The target is a lipoprotein from Acidicapsa, and the site poses a mixed chemical problem. A loop presents two neighbouring aromatic side chains, Phe65 and Phe66, beside Pro64, Val67 and Pro68, with Met71 on the helix that follows. Close by lie the polar Gln41 and two acids, Asp44 and Glu62. A binder must cover the greasy surface while still satisfying the charges and polar groups around it.

Target sequence: MSGCPEMTFEGLSAEKYASLLDAAQAQGLQLTGDAGSTSYQGMDFTWNYDQASGTLTIHCAEKPFFVPCNMIEQKIRALLG

The binder is an antibody Fv, made of a heavy-chain domain (VH) and a light-chain domain (VL), each numbered sequentially from its first residue.

Starting design: VH: EVQLVESGGGLVQPGGSLRLSCAASEFTISNSILSWVRQAPGKGLEWVSVINSDGRKFYADSVKGRFTISRDNSKNTLYLQMNSLRAEDTGVYYCARDQIFTFAYWGQGTLVTVSS VL: DIQMTQSPSSLSASVGDRVTITCQASQDIRKVQNWYQQKPGKAPKLLIFDTSKLQTGVPSRFSASGSGTDFTFTISSLQPEDIATYYCHQFRSRSITFGQGTRLEIK

A model of the two together, with the target as the first chain:
């Protein structure tokens, strides 16, 4: 079983990060705070947002074998707008 | 409304071949993860095969080397080519679409009977 | 391969009864588990995903819980339209399997 390489998103203001959390929660993900872990439909995510640098890192540590990593990345980028 | 409609089932002798089709509407199959799931008479559900959005294909051990999943994006249609059919392949074959990695949309199924 | 074992294989209950079905995984599947309903002659219908989340349009009398290897599905007050076979389903990592099904009938 393999996950995906860690993803890094830069230039995220606190306002943009808050918008990402709202968009994710509207999709049914339960996300709070600047860092954590969550599971959603067979995918395990950890994330960390550093407000000082505006850097968000996201790691999908486990996923179903049939889900491509680029599909996961594309969905995250769509949420960032 | 998302719809999936299977066709191509029928009666076939052991060792024979059959191609199933699953016509999709209201979504584009090239951007989707699609599976075939079968059900023998009076038995439970069994996953058969999946094709993901990047075109990679996966099969249950029971059908590897005999079945081929494919799609034709211009016809928005998923296929299952079944070769070297055996009696244990008898069942209703459903196509199913993930709604974010679950089987949320199912077709009505098409019956395949492998019998002498 | 991760096997899913449902209990009971069949049951009869009266309208209004509380019905409980269990599913046991042969390995830890965390919460990567769904429940489906299949009425006679029909395709399966997703009821519950991610162990406990109700799919849109599913009545609130349906609920489920669990984690790891032990999962429970409950109908709080059985209705006549709930006659069906119920399947648990897991798709953790490199495995996709269904339970053998639980056939539910009305007395």
């Amino acid at each position: 079983m393999s996950g995906c390489p860690e993803m890094t998103f830069e230039g995220l203001s606190a306002e943009k990060y808050a918008s990402l959390l709202d968009a994710a929660q509207a999709q049914g993900l339960q996300l709070t705070g600047d860092a954590g872990s969550t599971s959603y439909q067979g995918m395990d995510f950890t994330w960390n947002y550093d407000q000082a640098s505006g850097t968000l890192t996201i790691h999908c540590a486990e996923k179903p074998f049939f889900v491509p990593c680029n599909m996961i990345e594309q969905k995250i980028r769509a949420l960032l707008g | 409304e998302v719809q999936l409609v299977e066709s191509g089932g029928g009666l076939v002798q052991p060792g024979g071949s059959l191609r199933l089709s699953c016509a999709a509407s209201e979504f584009t199959i090239s951007n989707s993860i699609l599976s075939w799931v079968r059900q023998a008479p009076g038995k439970g559900l069994e996953w058969v095969s999946v094709i993901n959005s990047d075109g990679r294909k996966f099969y249950a051990d029971s059908v590897k080397g005999r079945f081929t999943i494919s799609r034709d994006n211009s016809k928005n249609t998923l296929y299952l080519q079944m070769n070297s059919l055996r009696a244990e392949d008898t069942g209703v074959y459903y196509c199913a679409r993930d709604q974010i990695f679950t089987f949320a949309y199912w077709g009505q199924g098409t019956l395949v009977t492998v019998s002498s | 391969d991760i096997q899913m074992t449902q209990s009971p294989s069949s049951l009869s209950a009266s309208v209004g009864d509380r019905v409980t079905i269990t599913c046991q995984a042969s390995q830890d599947i965390r919460k990567v588990q769904n429940w489906y309903q299949q009425k006679p002659g029909k395709a399966p219908k997703l009821l519950i995903f991610d162990t406990s989340k109700l799919q849109t349009g599913v009545p609130s009398r349906f609920s489920a819980s669990g984690s790891g290897t032990d999962f429970t599905f409950t109908i709080s007050s059985l209705q006549p339209e709930d006659i069906a076979t119920y399947y648990c389903h897991q798709f953790r990592s490199r495995s996709i399997t269904f339970g053998q099904g639980t056939r539910l009938e009305i007395k």

In the starting model, VH Ile33, Trp47, Val50 and Phe58 covered the target's phenylalanines, as did VL Phe91 and Ile96. VH Phe101 reached target Gln41, Met43, Val67 and Met71, and VL Arg30 formed salt bridges with target Asp44 and Glu62. Structures and changes in binding alike are computed predictions; none of them was measured.

## VH Asn52, VH Phe101 and VL Arg92

This design combined VH N52F + VH F101G + VL R92L. It is predicted to be strongly deleterious, so the starting design remained the running best. VH Asn52 had hydrogen-bonded through its side chain to the backbone of target Phe66, VH Phe101 had filled space against Gln41, Met43, Val67 and Met71, and VL Arg92 had paired with Glu62. The variant's placement was too uncertain for new contacts to be read. One likely factor is that glycine has no side chain with which to replace phenylalanine's broad contact, though the three effects cannot be separated.

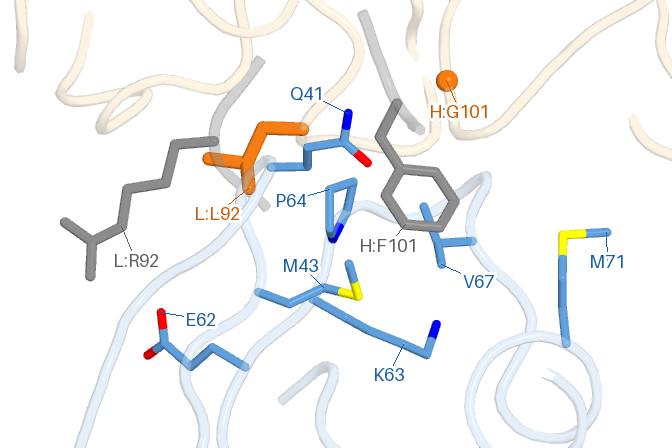
VH F101G and VL R92L near target Gln41, Met43, Glu62, Lys63, Pro64, Val67 and Met71, with the old side chains in gray, the new ones in orange and the target's residues in blue. Dashes in these pictures mark polar contacts in a single prediction; the text counts only contacts that most of the models share.

## VH Asp98, VL Arg92 and VL Ser93

Here the substitutions were VH D98Y + VL R92Y + VL S93G. Together they are predicted to be beneficial, and all three were carried into a new running best. VH Asp98 had made only slight contact with target Phe66, whereas Tyr98 lay against both Phe66 and Val67. The light chain gave something up: the salt bridge from Arg92 to Glu62 and the hydrogen bonds from Ser93 to Glu62 and Phe65 were gone. The gain may reflect an aromatic ring suiting this greasy patch better than a charged aspartate, but no single substitution was isolated.

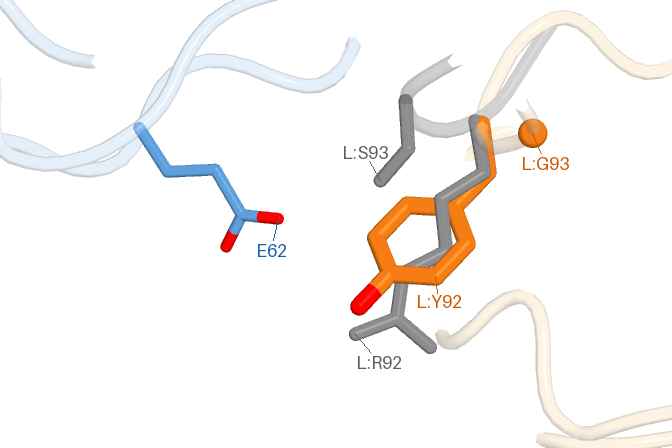
VL S93G and VL R92Y near target Glu62, with the old binder laid onto the new pose.

## VL Phe91

The only substitution was VL F91D. It is predicted to be strongly deleterious, and the running best stood. Phe91 had rested against target Gln41, Pro64 and Phe66; with Asp91, the model gave no dependable arrangement. Because nothing else changed, the loss can be assigned to this position. A small, charged side chain is probably a poor substitute for an aromatic ring beside proline and phenylalanine.

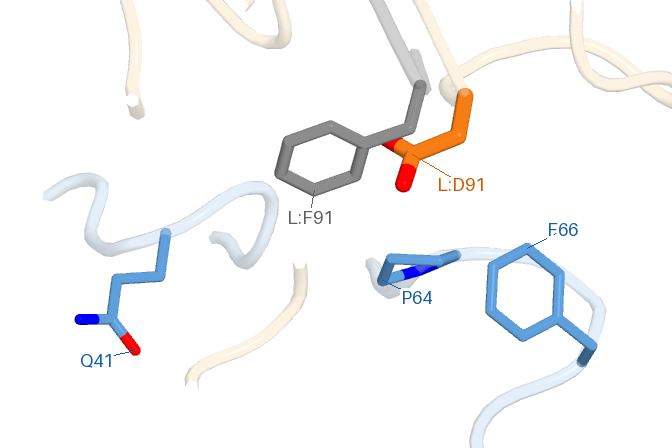
VL F91D near target Gln41, Pro64 and Phe66.

## VH Tyr98, VL Arg30 and VL Tyr92

The next design tested VH Y98F + VL R30Q + VL Y92L. The modelled interaction gets weaker, and none of the three was kept. VH Phe98 still covered target Phe66 but no longer Val67. VL Arg30 had bridged Asp44 and Glu62, while Gln30 made only marginal contact with Asp44. VL Leu92 lost the slight contact Tyr92 had made with Glu62. Replacing a positive charge with a neutral side chain beside two acids plausibly contributed, although the design does not prove it.

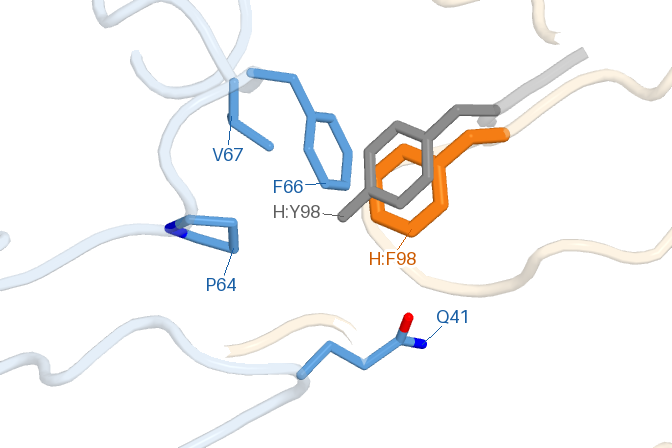
VH Y98F near target Gln41, Pro64, Phe66 and Val67.

## VH Ile33, VH Phe58 and VL Phe49

This design carried VH I33N + VH F58W + VL F49L. It is expected to reduce affinity greatly, and the running best was unchanged. Ile33 had covered target Phe66, Val67 and Met71; Phe58 had met Phe65 and Phe66; and VL Phe49 had touched Tyr40 and Gln41. The new complex could not be modelled reliably. Placing a polar asparagine among hydrophobic neighbours is one plausible cost, but the blame remains shared.

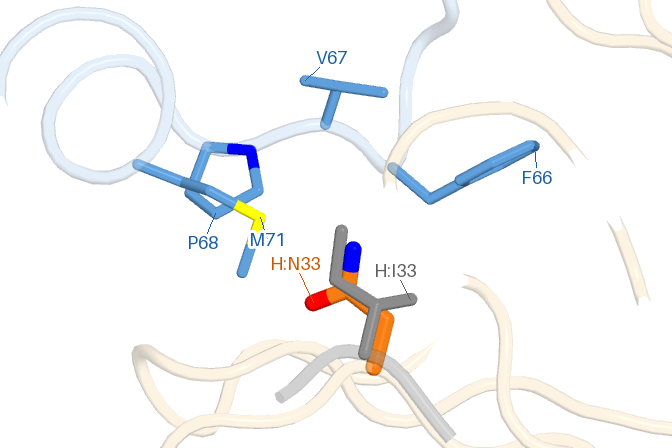
VH I33N near target Phe66, Val67, Pro68 and Met71.

## VH Ile100, VL Phe91 and VL Arg94

The combination was VH I100D + VL F91D + VL R94S. It is predicted to be neutral overall, and the running best was retained. Ile100 had lain against target Met71, Ile72 and Lys75; Asp100 instead made a backbone hydrogen bond to Gln41. VL Asp91 kept contact with Phe66 but lost Gln41 and Pro64, while position 94 remained peripheral. Since F91D alone had been strongly unfavourable, its partners may have offset some of its cost, though the contacts do not show how.

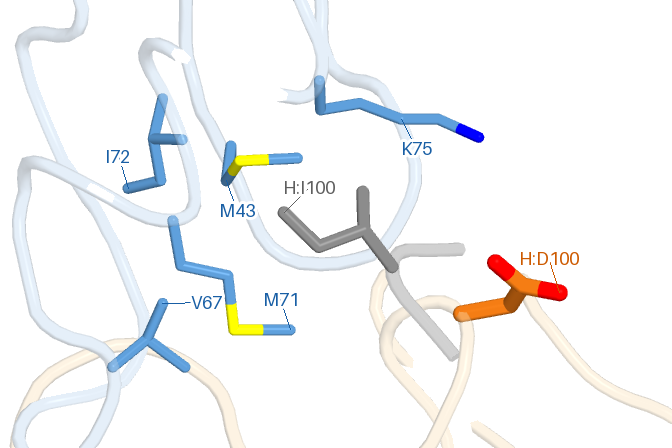
VH I100D near target Met43, Val67, Met71, Ile72 and Lys75.

## VH Tyr98, VH Phe101 and VL Phe49

Three aromatic residues became leucine: VH Y98L + VH F101L + VL F49L. The result is predicted to be strongly deleterious, and the aromatic residues stayed. This time the pose was clear. Leu98 kept target Phe66 but lost Val67, VL Leu49 lost Tyr40, and VH Trp47 and Val50 lost their contacts with Phe65 and Phe66. Leu101 gained some neighbours, including Phe66 and Val67, so contact was rearranged as well as lost. Leucine is hydrophobic too, which suggests that greasiness alone may not replace aromatic rings here.

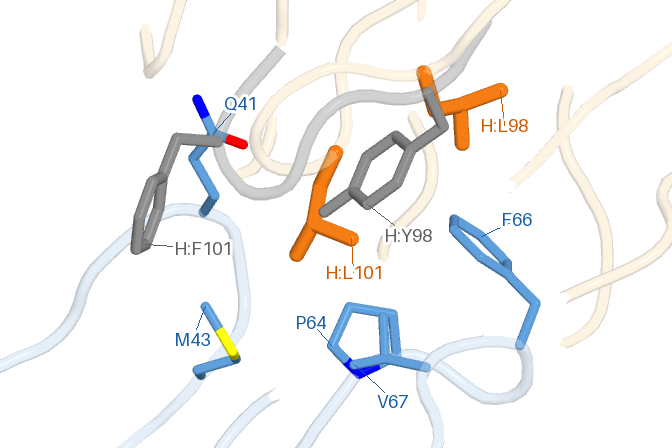
VH F101L and VH Y98L near target Gln41, Met43, Pro64, Phe66 and Val67, with the old binder laid onto the new pose.

## VH Val50, VH Phe58 and VH Tyr98

This heavy-chain design joined V50F + F58M + Y98R. It is predicted to be strongly deleterious, leaving the running best in place. All three original residues had touched target Phe66, with Phe58 also on Phe65 and Tyr98 also on Val67. No trustworthy set of replacement contacts emerged. Arginine's charge may be ill suited to the hydrophobic surface around position 98, but the larger Phe50 and the non-aromatic Met58 are confounded with it.

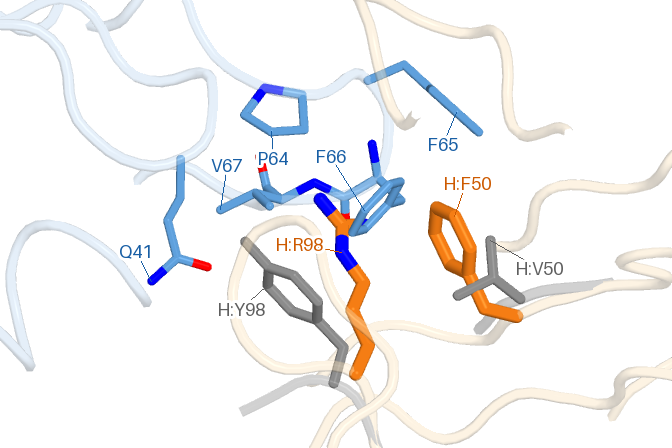
VH Y98R and VH V50F near target Gln41, Pro64, Phe65, Phe66 and Val67, with the variant laid onto the earlier design's pose.

## VH Tyr98, VL Arg30 and VL Ile96

The substitutions were VH Y98I + VL R30F + VL I96F. Affinity is expected to fall sharply, and none was adopted. Tyr98 had covered target Phe66 and Val67, Arg30 had bridged Asp44 and Glu62, and Ile96 had sat against Phe65 and Phe66. The model left their replacements without a reliable position. Phenylalanine at position 30 cannot supply the positive charge that the target's acids had met, which may explain part of the loss.

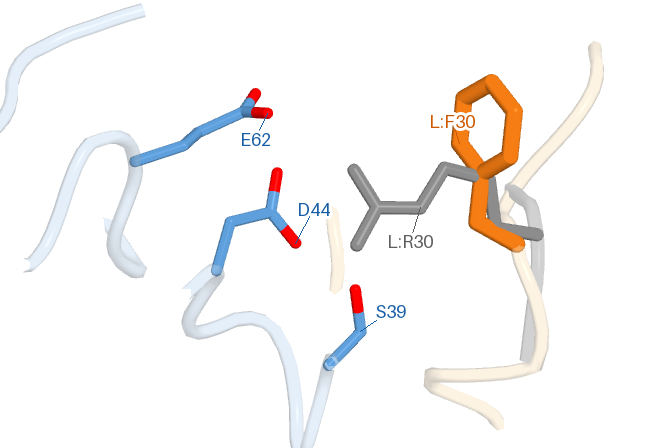
VL R30F near target Ser39, Asp44 and Glu62, with the variant laid onto the earlier design's pose.

## VH Asn52, VL Val32 and VL Asp50

Next came VH N52V + VL V32L + VL D50E. Although the changes look modest, the design is predicted to be strongly deleterious, and the running best held. Asn52 had touched target Pro68, Val32 had touched Gly42, and the side chain of Asp50 had hydrogen-bonded to the backbone of Gln41. The resulting pose was too doubtful to interpret. Glutamate keeps aspartate's charge but is longer, so a size mismatch is possible; the design cannot confirm it.

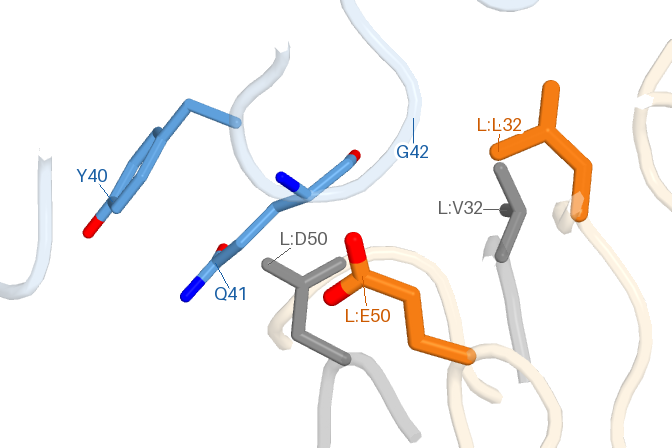
VL D50E and VL V32L near target Tyr40, Gln41 and Gly42.

## VH Thr28, VH Ile100 and VL Arg94

This design paired a distant change with two seen before: VH T28L + VH I100D + VL R94S. It is predicted to be beneficial, and all three substitutions entered the running best. Position 28 had no lasting contact with the target in either form. Asp100 gave up Ile100's contacts with Met71 and Ile72 and only grazed Lys75, while VL position 94 stayed marginal at Phe65. Elsewhere, VH Val50 gained Phe65 and VH Phe103 gained Phe66. These shifts do not clearly explain the improvement.

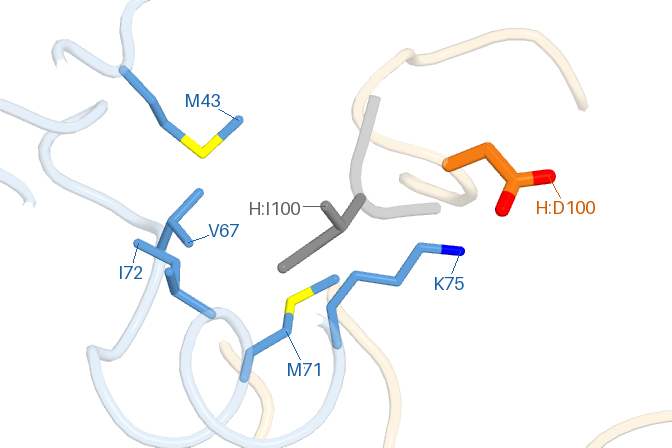
VH I100D near target Met43, Val67, Met71, Ile72 and Lys75.

## VH Thr102, VL Lys53 and VL Phe91

The design contained VH T102V + VL K53N + VL F91D. It is predicted to be deleterious, and the running best did not change. Thr102's slight contact with target Gln41 vanished, as did Lys53's contact with Tyr40. Asp91 held on to Phe66 but lost Gln41 and Pro64. VL Arg30 also lost its salt bridge with Glu62. Lost aromatic contact at position 91 is a reasonable contributor, given the result of F91D alone, but not a proven sole cause.

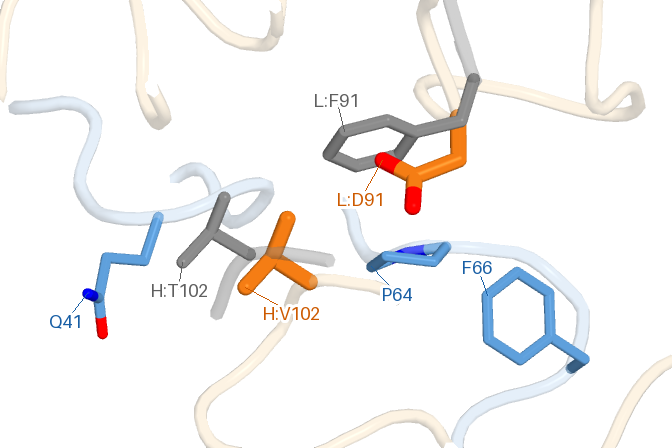
VL F91D and VH T102V near target Gln41, Pro64 and Phe66.

## VH Ser53, VH Arg56 and VL Lys31

Three residues at the margin were altered: VH S53T + VH R56D + VL K31T. The predicted effect is neutral, and the running best was kept. Position 53 had only a light touch on target Pro68 and Asn70, before and after; positions 56 and 31 had no lasting contact either way. VH Asn52 and Asp54 gained hydrogen bonds to Phe66 and Asn70, without a predicted net benefit. Small effects would be expected from side chains this peripheral.

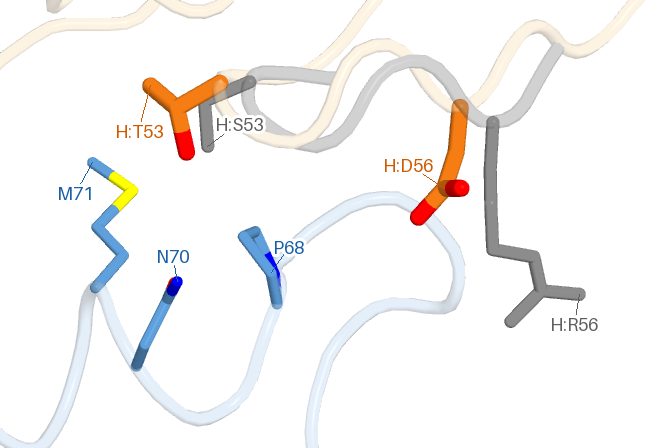
VH S53T and VH R56D near target Pro68, Asn70 and Met71.

## VL Gln33

A single substitution, VL Q33V, was tested. It is expected to enhance affinity, and Val33 joined the running best. Neither glutamine nor valine touched the target in any lasting way. Around them, VH Phe101 gained Met71 and VL Arg30 gained packing against Asp44, but Arg30 lost its salt bridge with Glu62 and VH Ile33 lost Val67. The benefit belongs to Q33V, yet the mixed contacts leave its cause open.

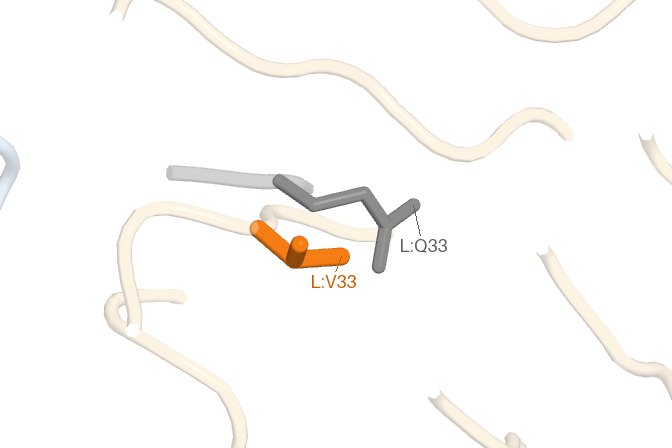
VL Q33V, with no target residue close enough to be drawn.

## VH Leu28, VH Tyr98 and VL Val32

This design brought together VH L28T + VH Y98F + VL V32S. It is predicted to be beneficial, and all three were accepted. Thr28, the original residue, again stayed clear of the target. Phe98 kept every contact Tyr98 had made, with target Phe66, Val67 and Met71. Val32 had lain against Gln41 and Gly42; Ser32 instead hydrogen-bonded through its side chain to the backbone of Gly42. Serine's polarity may suit that spot, but the gain is shared among three changes.

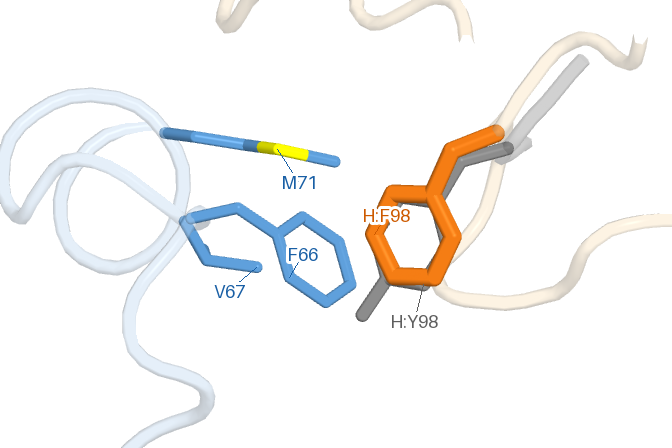
VH Y98F near target Phe66, Val67 and Met71.

## The overall best

The last design described is the overall best, with a large predicted improvement over the starting design. It retains VH D98F and I100D, and VL V32S, Q33V, R92Y, S93G and R94S.

Final design: VH: EVQLVESGGGLVQPGGSLRLSCAASEFTISNSILSWVRQAPGKGLEWVSVINSDGRKFYADSVKGRFTISRDNSKNTLYLQMNSLRAEDTGVYYCARFQDFTFAYWGQGTLVTVSS VL: DIQMTQSPSSLSASVGDRVTITCQASQDIRKSVNWYQQKPGKAPKLLIFDTSKLQTGVPSRFSASGSGTDFTFTISSLQPEDIATYYCHQFYGSSITFGQGTRLEIK

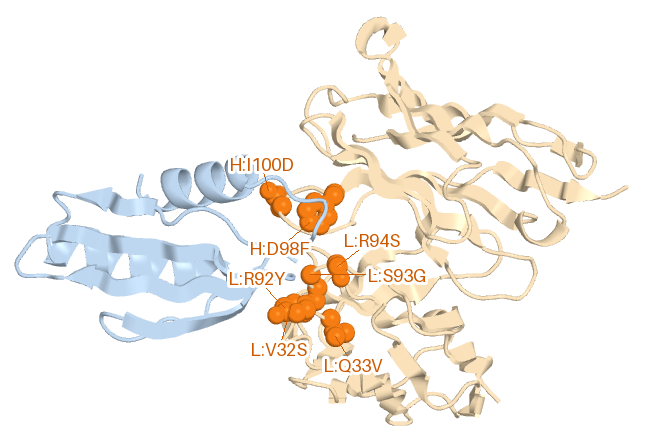
The whole final complex, with the target in pale blue, the binder in pale orange and the side chains that differ from the start shown as orange spheres.

## What this target wants from a binder

The predictions favor a hydrophobic, largely aromatic surface against target Phe65 and Phe66. VH Ile33, Trp47, Val50, Phe58, Phe98 and Phe103 carry it with VL Phe91 and Ile96. The evidence is firmest at VL 91, where aspartate alone was strongly unfavourable. At VH 98, tyrosine and phenylalanine both appeared in improved designs, while leucine, isoleucine and arginine appeared only in much weaker ones, always with other changes.

VH 101 is best left as phenylalanine, which spans Gln41 to the helix around Met71; glycine and leucine both featured in strongly unfavourable combinations. On the polar side, the predictions favor a positive charge at VL 30 facing Asp44, and aspartate at VL 50 beside Gln41. Serine at VL 32 is promising, though untested alone.

It seems wise to avoid charge or lost aromaticity in the greasy centre, and to be wary of resizing side chains that already fit, though most such evidence comes from combined changes. Positions with little or no target contact can still matter: VL Q33V helped by itself, for reasons the contacts do not reveal.